The target is a DUF3310 domain-containing protein from unclassified Caudoviricetes.

Target sequence: MNKDMVNHPSHYNKGKYEVIDVIEDWRLGFSLGNAIKYIARCEHKGNKKQDLEKAMFYVKRFYEKQIQEPLHEEGYNIKLENVLNDWGLSPMLTLSIYYIYRYALGLEHINIMIEVHRLLSIESEKEE

Starting nanobody, numbered sequentially along its chain: EVQLVESGGGLVQAGGSLRLSCVASGITLSGSVNAWYRQPPGNERDWVATIEGSDTLYADSVKGRFTVSRDNAKNTLYLQMNSLEPEDTATYYCWDNKEDIWGQGTLVTVSS

Modelled complex:
């Protein structure tokens, strides 16, 4: 049986596109996959700052270690615009996902993760 | 003082067109990422479109009908909305990433 996110509450399943399906389709590795996970979940149940600090850790880990992952310039099955519309995140979080996706397509240099980290940092200091 | 001001909203019949403007002051839009969002009555704010340089991305619900553009000389972001439908009724907001700021919104009402 495929229980939603193991024994976690269904807060990862906000709509049509589940976080794990997006991570796997975009072929993200451990660090960027976890970053996406915590970005997607952070606006639920008062966990936002802690979740964004975790996302920031993984983004920083990715660029500081210069992790290399295969890039798939041909694109992916799950389209970015559909994920952004489905997840309905704040614009700073939406832009963070946009940059991670563009990196995975080979459209951004790894240094874009410095900007992703900055966006997450600003968002983590907001109330709510 | 940093400010975004939307204009161009109004009442339009289904199938009609509107062009929204978002004028920035105190910040230069060149080099920014800009976006349009909309908030239908009684609903959450939804992403509509993003522009960065020459790159654009659209929500599926507006793709082919809406066009985002920017005139850097006028420091103005635009949203051309064609083939409008009642479900496009919303308050439309522009956003700029440099200061993470919003405009005050402009209401678009599409009647059938």

Every structure here is predicted, and each effect on binding is judged from how a model rates the interface, not from measurement.

The first trial makes E52D in the binder's CDR2 and N97E in CDR3, and scores about level with the start. D52 keeps a hydrogen bond to target Y99, giving up both the packing on that ring and an unfavorable approach to target E108. E97 leaves target L95 for M92 and L119 and forms a salt bridge with R118, but lies near the like-charged E115. Binder W95 also loses contact with target L95. Gains and losses may cancel, and the starting design remains the current lead.

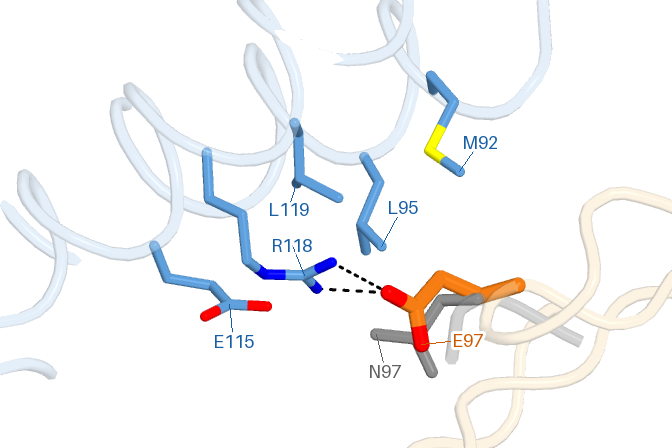
N97E beside target M92, L95, E115, R118 and L119, with the old side chain gray, the new one orange and target residues blue. Each close-up shows one of several predicted models, with close polar atoms joined by dashes; a bond that most other predictions lack is treated as absent in the text.

Pairing N34L in CDR1 with N97T gives a far poorer predicted binder. In the current lead, N34 has no steady contact with the target, while N97 rests against target L95. The variant has no reliable modelled pose, so neither new contacts nor the responsible edit can be identified.

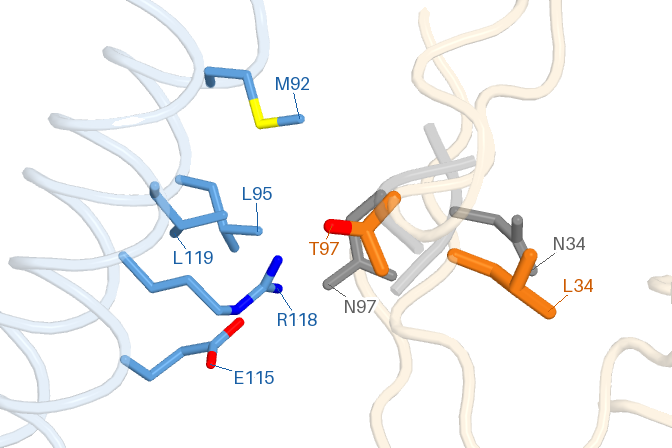
N97T and N34L, with target M92, L95, E115, R118 and L119.

L57W, in CDR2, ranks far lower. The leucine lies against target L80, E81 and Y98, and with tryptophan the model cannot place the binder with confidence. A large, rigid indole may fit poorly where a branched aliphatic side chain sits well.

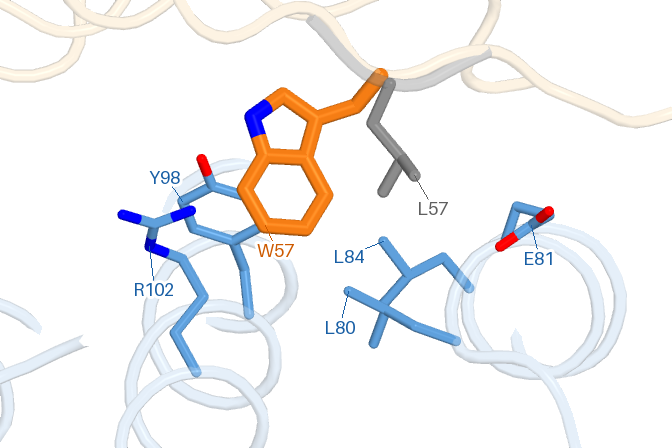
L57W laid onto the earlier design's pose, near target L80, E81, L84, Y98 and R102.

The CDR2 edits E52L and D55S together are predicted to weaken binding sharply. E52 hydrogen-bonds to target Y99, and D55 forms a salt bridge with target R102. Leucine cannot make that hydrogen bond, and serine has no charge to offer the arginine. Either loss could matter, but no dependable pose emerges to tell them apart.

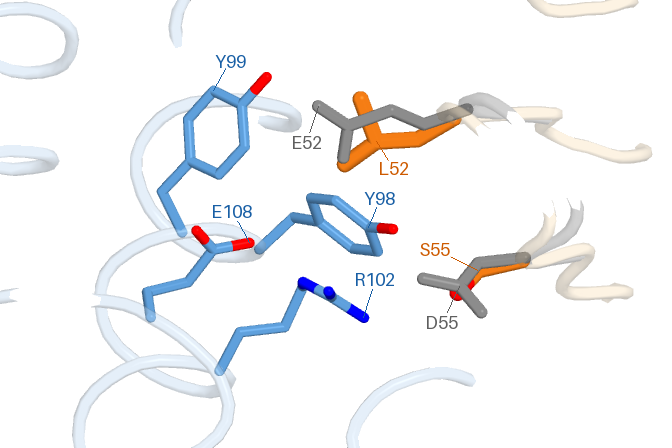
E52L and D55S laid onto the earlier design's pose, near target Y98, Y99, R102 and E108.

With V33L in CDR1 and D55W, the design scores far below the current lead. V33 packs against target L95, where leucine would need more room, and tryptophan removes the charge that pairs with target R102. The binder's placement becomes uncertain, so both remain only possible causes.

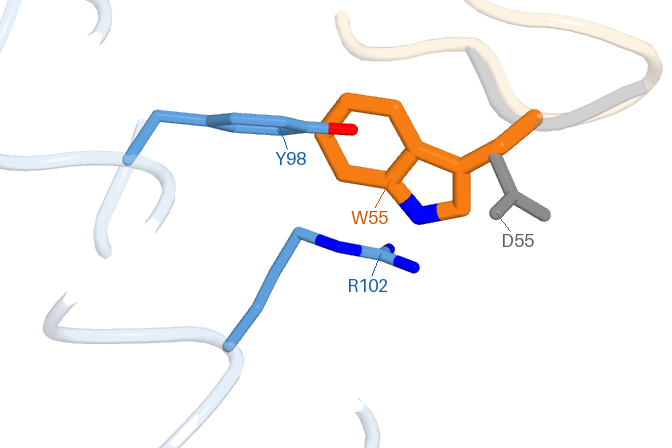
D55W laid onto the earlier design's pose, beside target Y98 and R102.

The next trial combines D55I with Y58H, also in CDR2, and ranks much lower. I55 only grazes target R102, and H58 loses the tyrosine's faint contact with target E81. The pose shifts: binder D46 and the W47 backbone meet target N85, binder A59 settles against E81, and binder E52 moves away from E108. Meanwhile binder L57 leaves target L80, and binder K63 loses its salt bridge to E81. The new contacts apparently do not repay the lost ion pairs and packing.

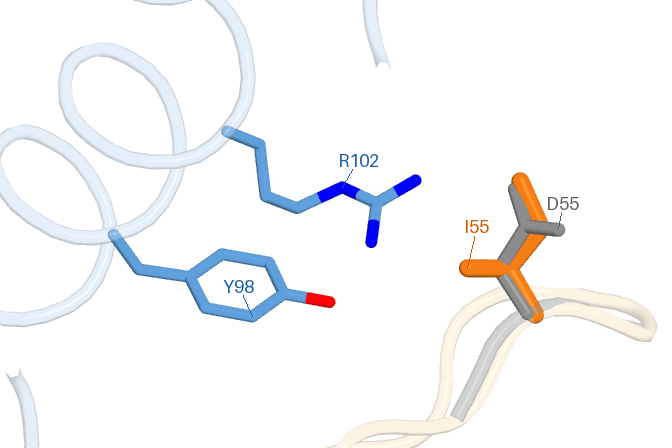
D55I with the old binder laid onto the new pose, beside target Y98 and R102.

D55W with N97M is a much poorer predicted binder. The pair removes the salt bridge to target R102 and puts a longer, nonpolar side chain in place of the asparagine on target L95. No trustworthy pose results. Losing the charge at binder position 55 is a recurring suspect, though always alongside another edit.

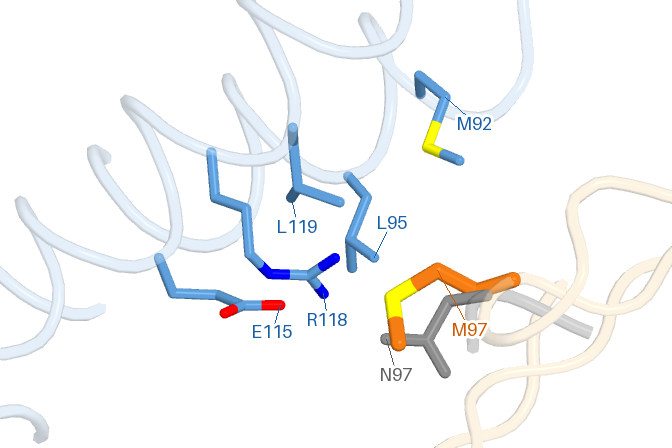
N97M among target M92, L95, E115, R118 and L119.

A59E in CDR2, together with N97Q, scores below the current lead. Like the alanine before it, E59 only brushes target N85. The longer Q97 moves from target L95 to M92 and L119, and binder W95 loses L95 too. This resembles the rearrangement around E97 in the first trial, without the salt bridge to target R118 that may have compensated there. Binder E52 also draws away from target E108, which is evidently not enough to help.

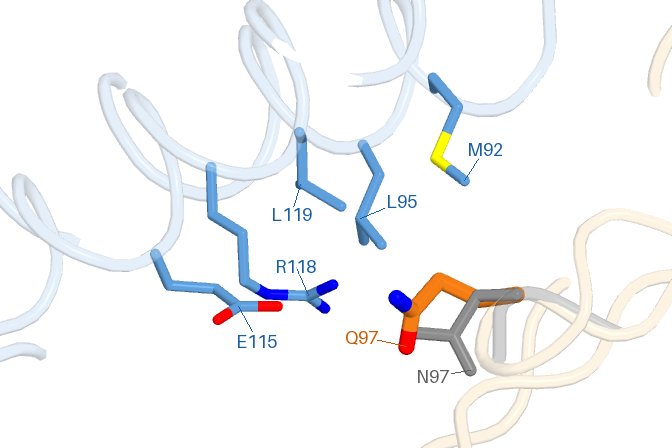
N97Q with the old binder laid onto the new pose, near target M92, L95, E115, R118 and L119.

On its own, W95F in CDR3 is predicted to weaken binding greatly. The tryptophan spans target P91, M92 and L95, a nonpolar patch on a helix, and the phenylalanine variant yields no convincing pose. An aromatic ring alone seems insufficient here, and the broader indole is probably needed to cover the patch.

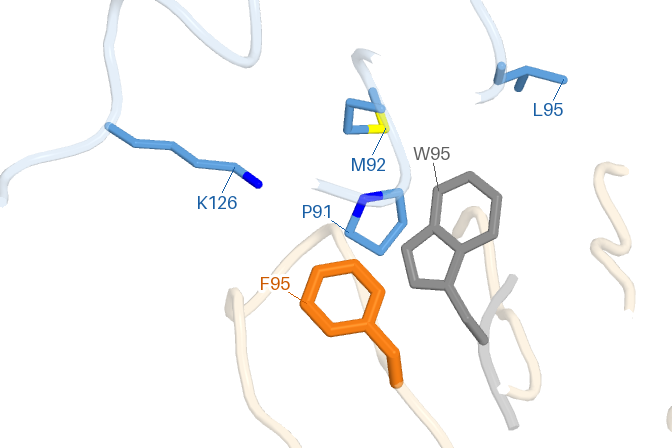
W95F facing target P91, M92, L95 and K126.

E99K, in CDR3, ranks higher and becomes the current lead. Neither the glutamate nor the lysine makes a steady contact with the target, so contacts do not explain the gain. Reversing the charge could improve longer-range electrostatics or influence the loop's shape, but both are conjecture. The following trials all carry K99.

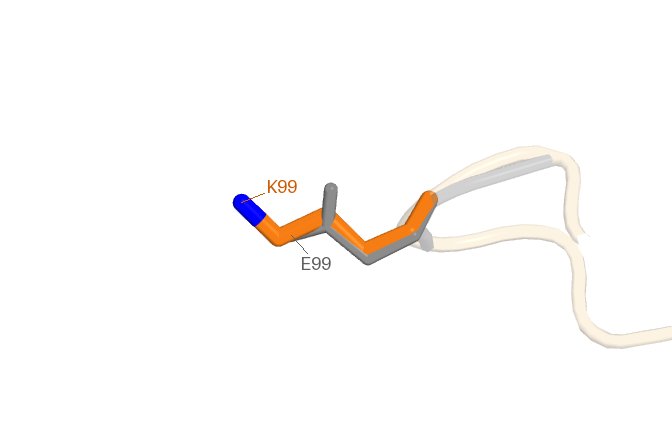
E99K with the old binder laid onto the new pose, and no target residue close enough to be drawn.

L57Y gives a poorer predicted binder. Tyrosine keeps the leucine's contacts with target L80, E81 and Y98 and adds a hydrogen bond to R102. Nearby, binder E52 shifts its packing from target Y99 to Y98, and binder D60 moves away from the like-charged target E81. The contacts look favorable and do not account for the drop, though the ring may be an awkward shape for this site.

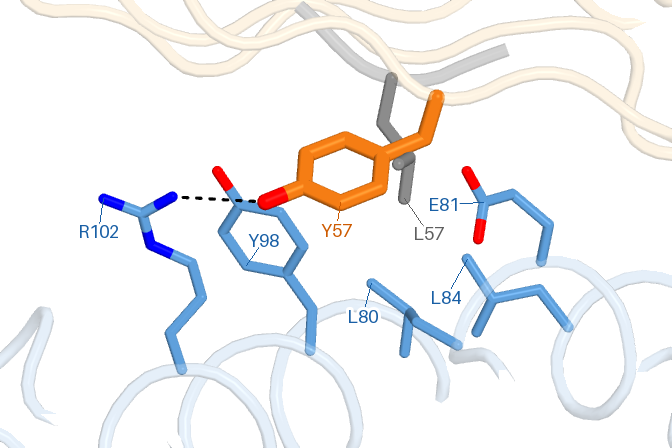
L57Y beside target L80, E81, L84, Y98 and R102.

Lengthening two side chains with D55E and N97Q ranks lower. E55 preserves the salt bridge to target R102. Q97 again trades target L95 for M92 and L119, and binder W95 again loses L95. Both glutamine variants share this pattern and both fall back, which suggests a cost at position 97, although the glutamine is never tested alone.

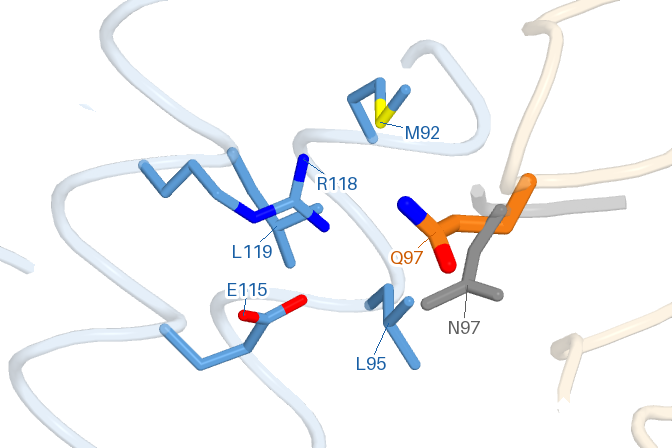
N97Q near target M92, L95, E115, R118 and L119.

E52Y plus L57V scores far below the current lead. Y52 still packs on target Y99 and removes the like-charge pairing with E108, but the hydrogen bond is gone. The shorter V57 touches target E81 and Y98 without reaching L80, and binder W95 loses target L95. These losses plausibly outweigh any relief from repulsion.

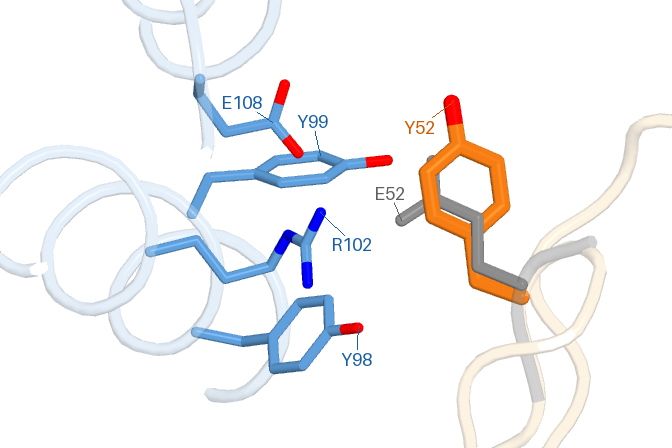
E52Y among target Y98, Y99, R102 and E108.

A single CDR3 edit, D100W, makes a far poorer predicted binder. The aspartate packs on target M92 and forms a salt bridge with K126, despite lying near E123. Tryptophan removes the charge and adds considerable bulk, and the model finds no secure pose. The site seems to suit a small acid, although the effects of charge and size cannot be separated.

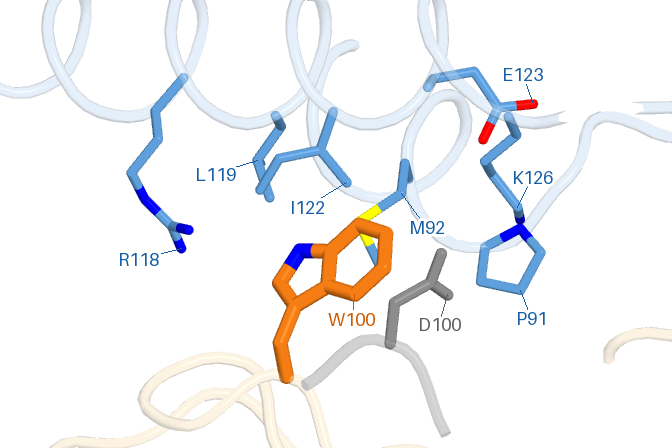
D100W with target P91, M92, R118, L119, I122, E123 and K126.

Combining V33Y with L57M is predicted to weaken binding. Y33 stays on target L95 and extends to Y98, while M57 retains the leucine's contacts with target L80, E81 and Y98. Binder W95, however, loses target L95. The larger residue at position 33 may gain its contact at the tryptophan's expense, though the methionine could also contribute to the decline.

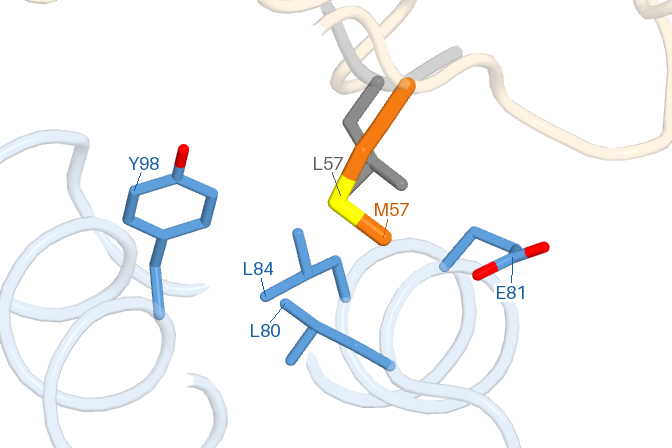
L57M against target L80, E81, L84 and Y98.

The design with L57R and Y58H ranks far lower. R57 packs on target L80 and Y98 but loses E81, and its positive charge lands close to target R102. H58 brushes E81 much as the tyrosine does. Repulsion between the arginines is a reasonable explanation, but Y58H appears in two poor variants and may share the blame.

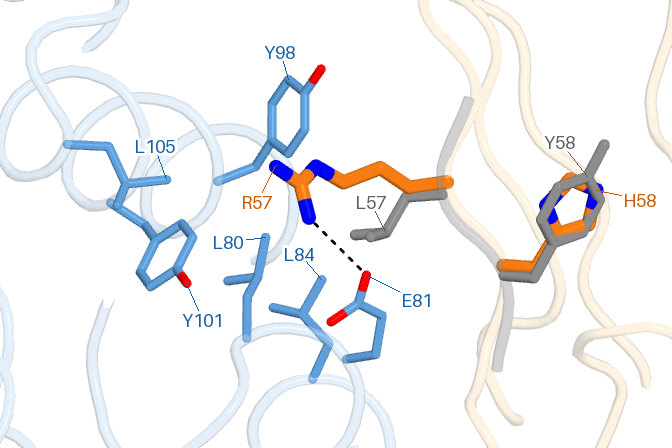
L57R and Y58H near target L80, E81, L84, Y98, Y101 and L105.

E52D paired with N97S scores above the current lead and takes its place. D52 moves from target Y99 to Y98, both packing on it and hydrogen-bonding to it, and joins binder D55 in pairing with target R102. It remains near the like-charged E108. The small S97 only skims target L95 and R118, and binder W95 keeps its contact with L95. The added salt bridge is a plausible source of the gain. Yet E52D forms no such bridge in the first trial, with E97 and E99 in the binder, so the credit belongs to the combination.

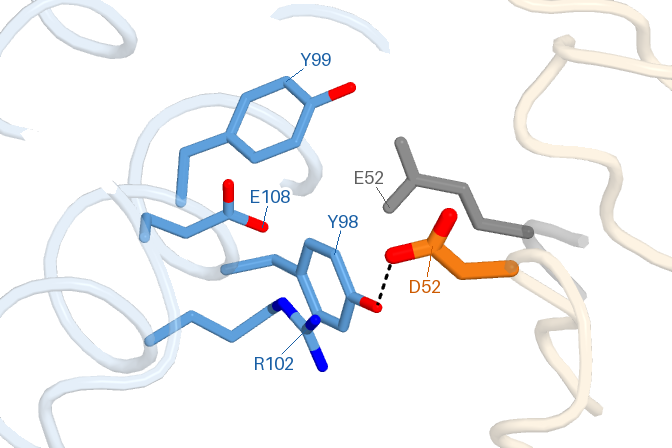
E52D beside target Y98, Y99, R102 and E108.

L57F ranks far below this new lead. The leucine now packs on target L80 and E81. Phenylalanine keeps these contacts and adds Y98, while binder W47 gains target N85. The extra contacts do not explain the decline, but the result agrees with tryptophan and tyrosine in suggesting that an aromatic ring suits position 57 less well than leucine.

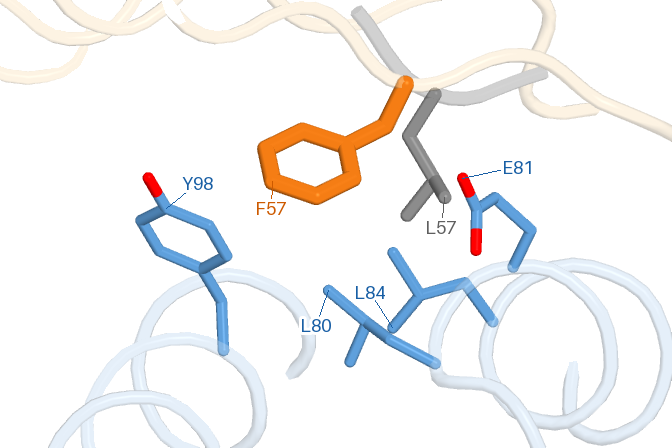
L57F beside target L80, E81, L84 and Y98.

The best design overall carries E52D, N97S and E99K. It ranks far above the start, and its interface is predicted with confidence.

Final sequence: EVQLVESGGGLVQAGGSLRLSCVASGITLSGSVNAWYRQPPGNERDWVATIDGSDTLYADSVKGRFTVSRDNAKNTLYLQMNSLEPEDTATYYCWDSKKDIWGQGTLVTVSS

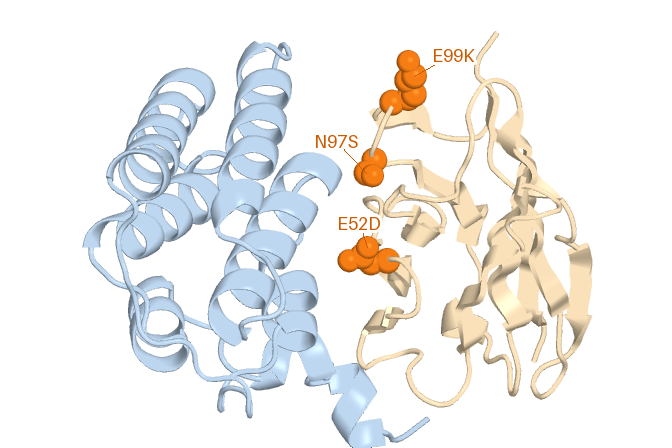
The final complex, with the target pale blue, the binder pale orange and side chains that differ from the start as orange spheres.

The predictions favor a binder that covers the target's nonpolar helical patch at P91, M92 and L95. Binder W95 spans it and cannot be reduced to phenylalanine, while V33 rests on L95 and the framework residues Y37 and W102 rest on P91. Next to this patch, binder L57 packs on target L80 and E81, and W47 on E81 and L84. Leucine is the preferred residue at 57: each aromatic replacement ranks lower on its own, and valine, methionine and arginine do so in combination with other edits.

Around this packing, the predictions favor short acids facing the target's basic residues. Binder D52 and D55 pair with target R102, D52 also hydrogen-bonds to Y98, and D100 pairs with K126. Binder K63 supplies the opposite charge for target E81. Serine at 97 does well in company with D52, and lysine at 99 helps without a steady contact.

The changes to avoid are stripping these acids, putting a ring or a positive charge at 57, and enlarging 33 or 97 in ways that accompany the loss of binder W95's contact with target L95. Against this target, additional contacts are by themselves a poor guide to predicted binding.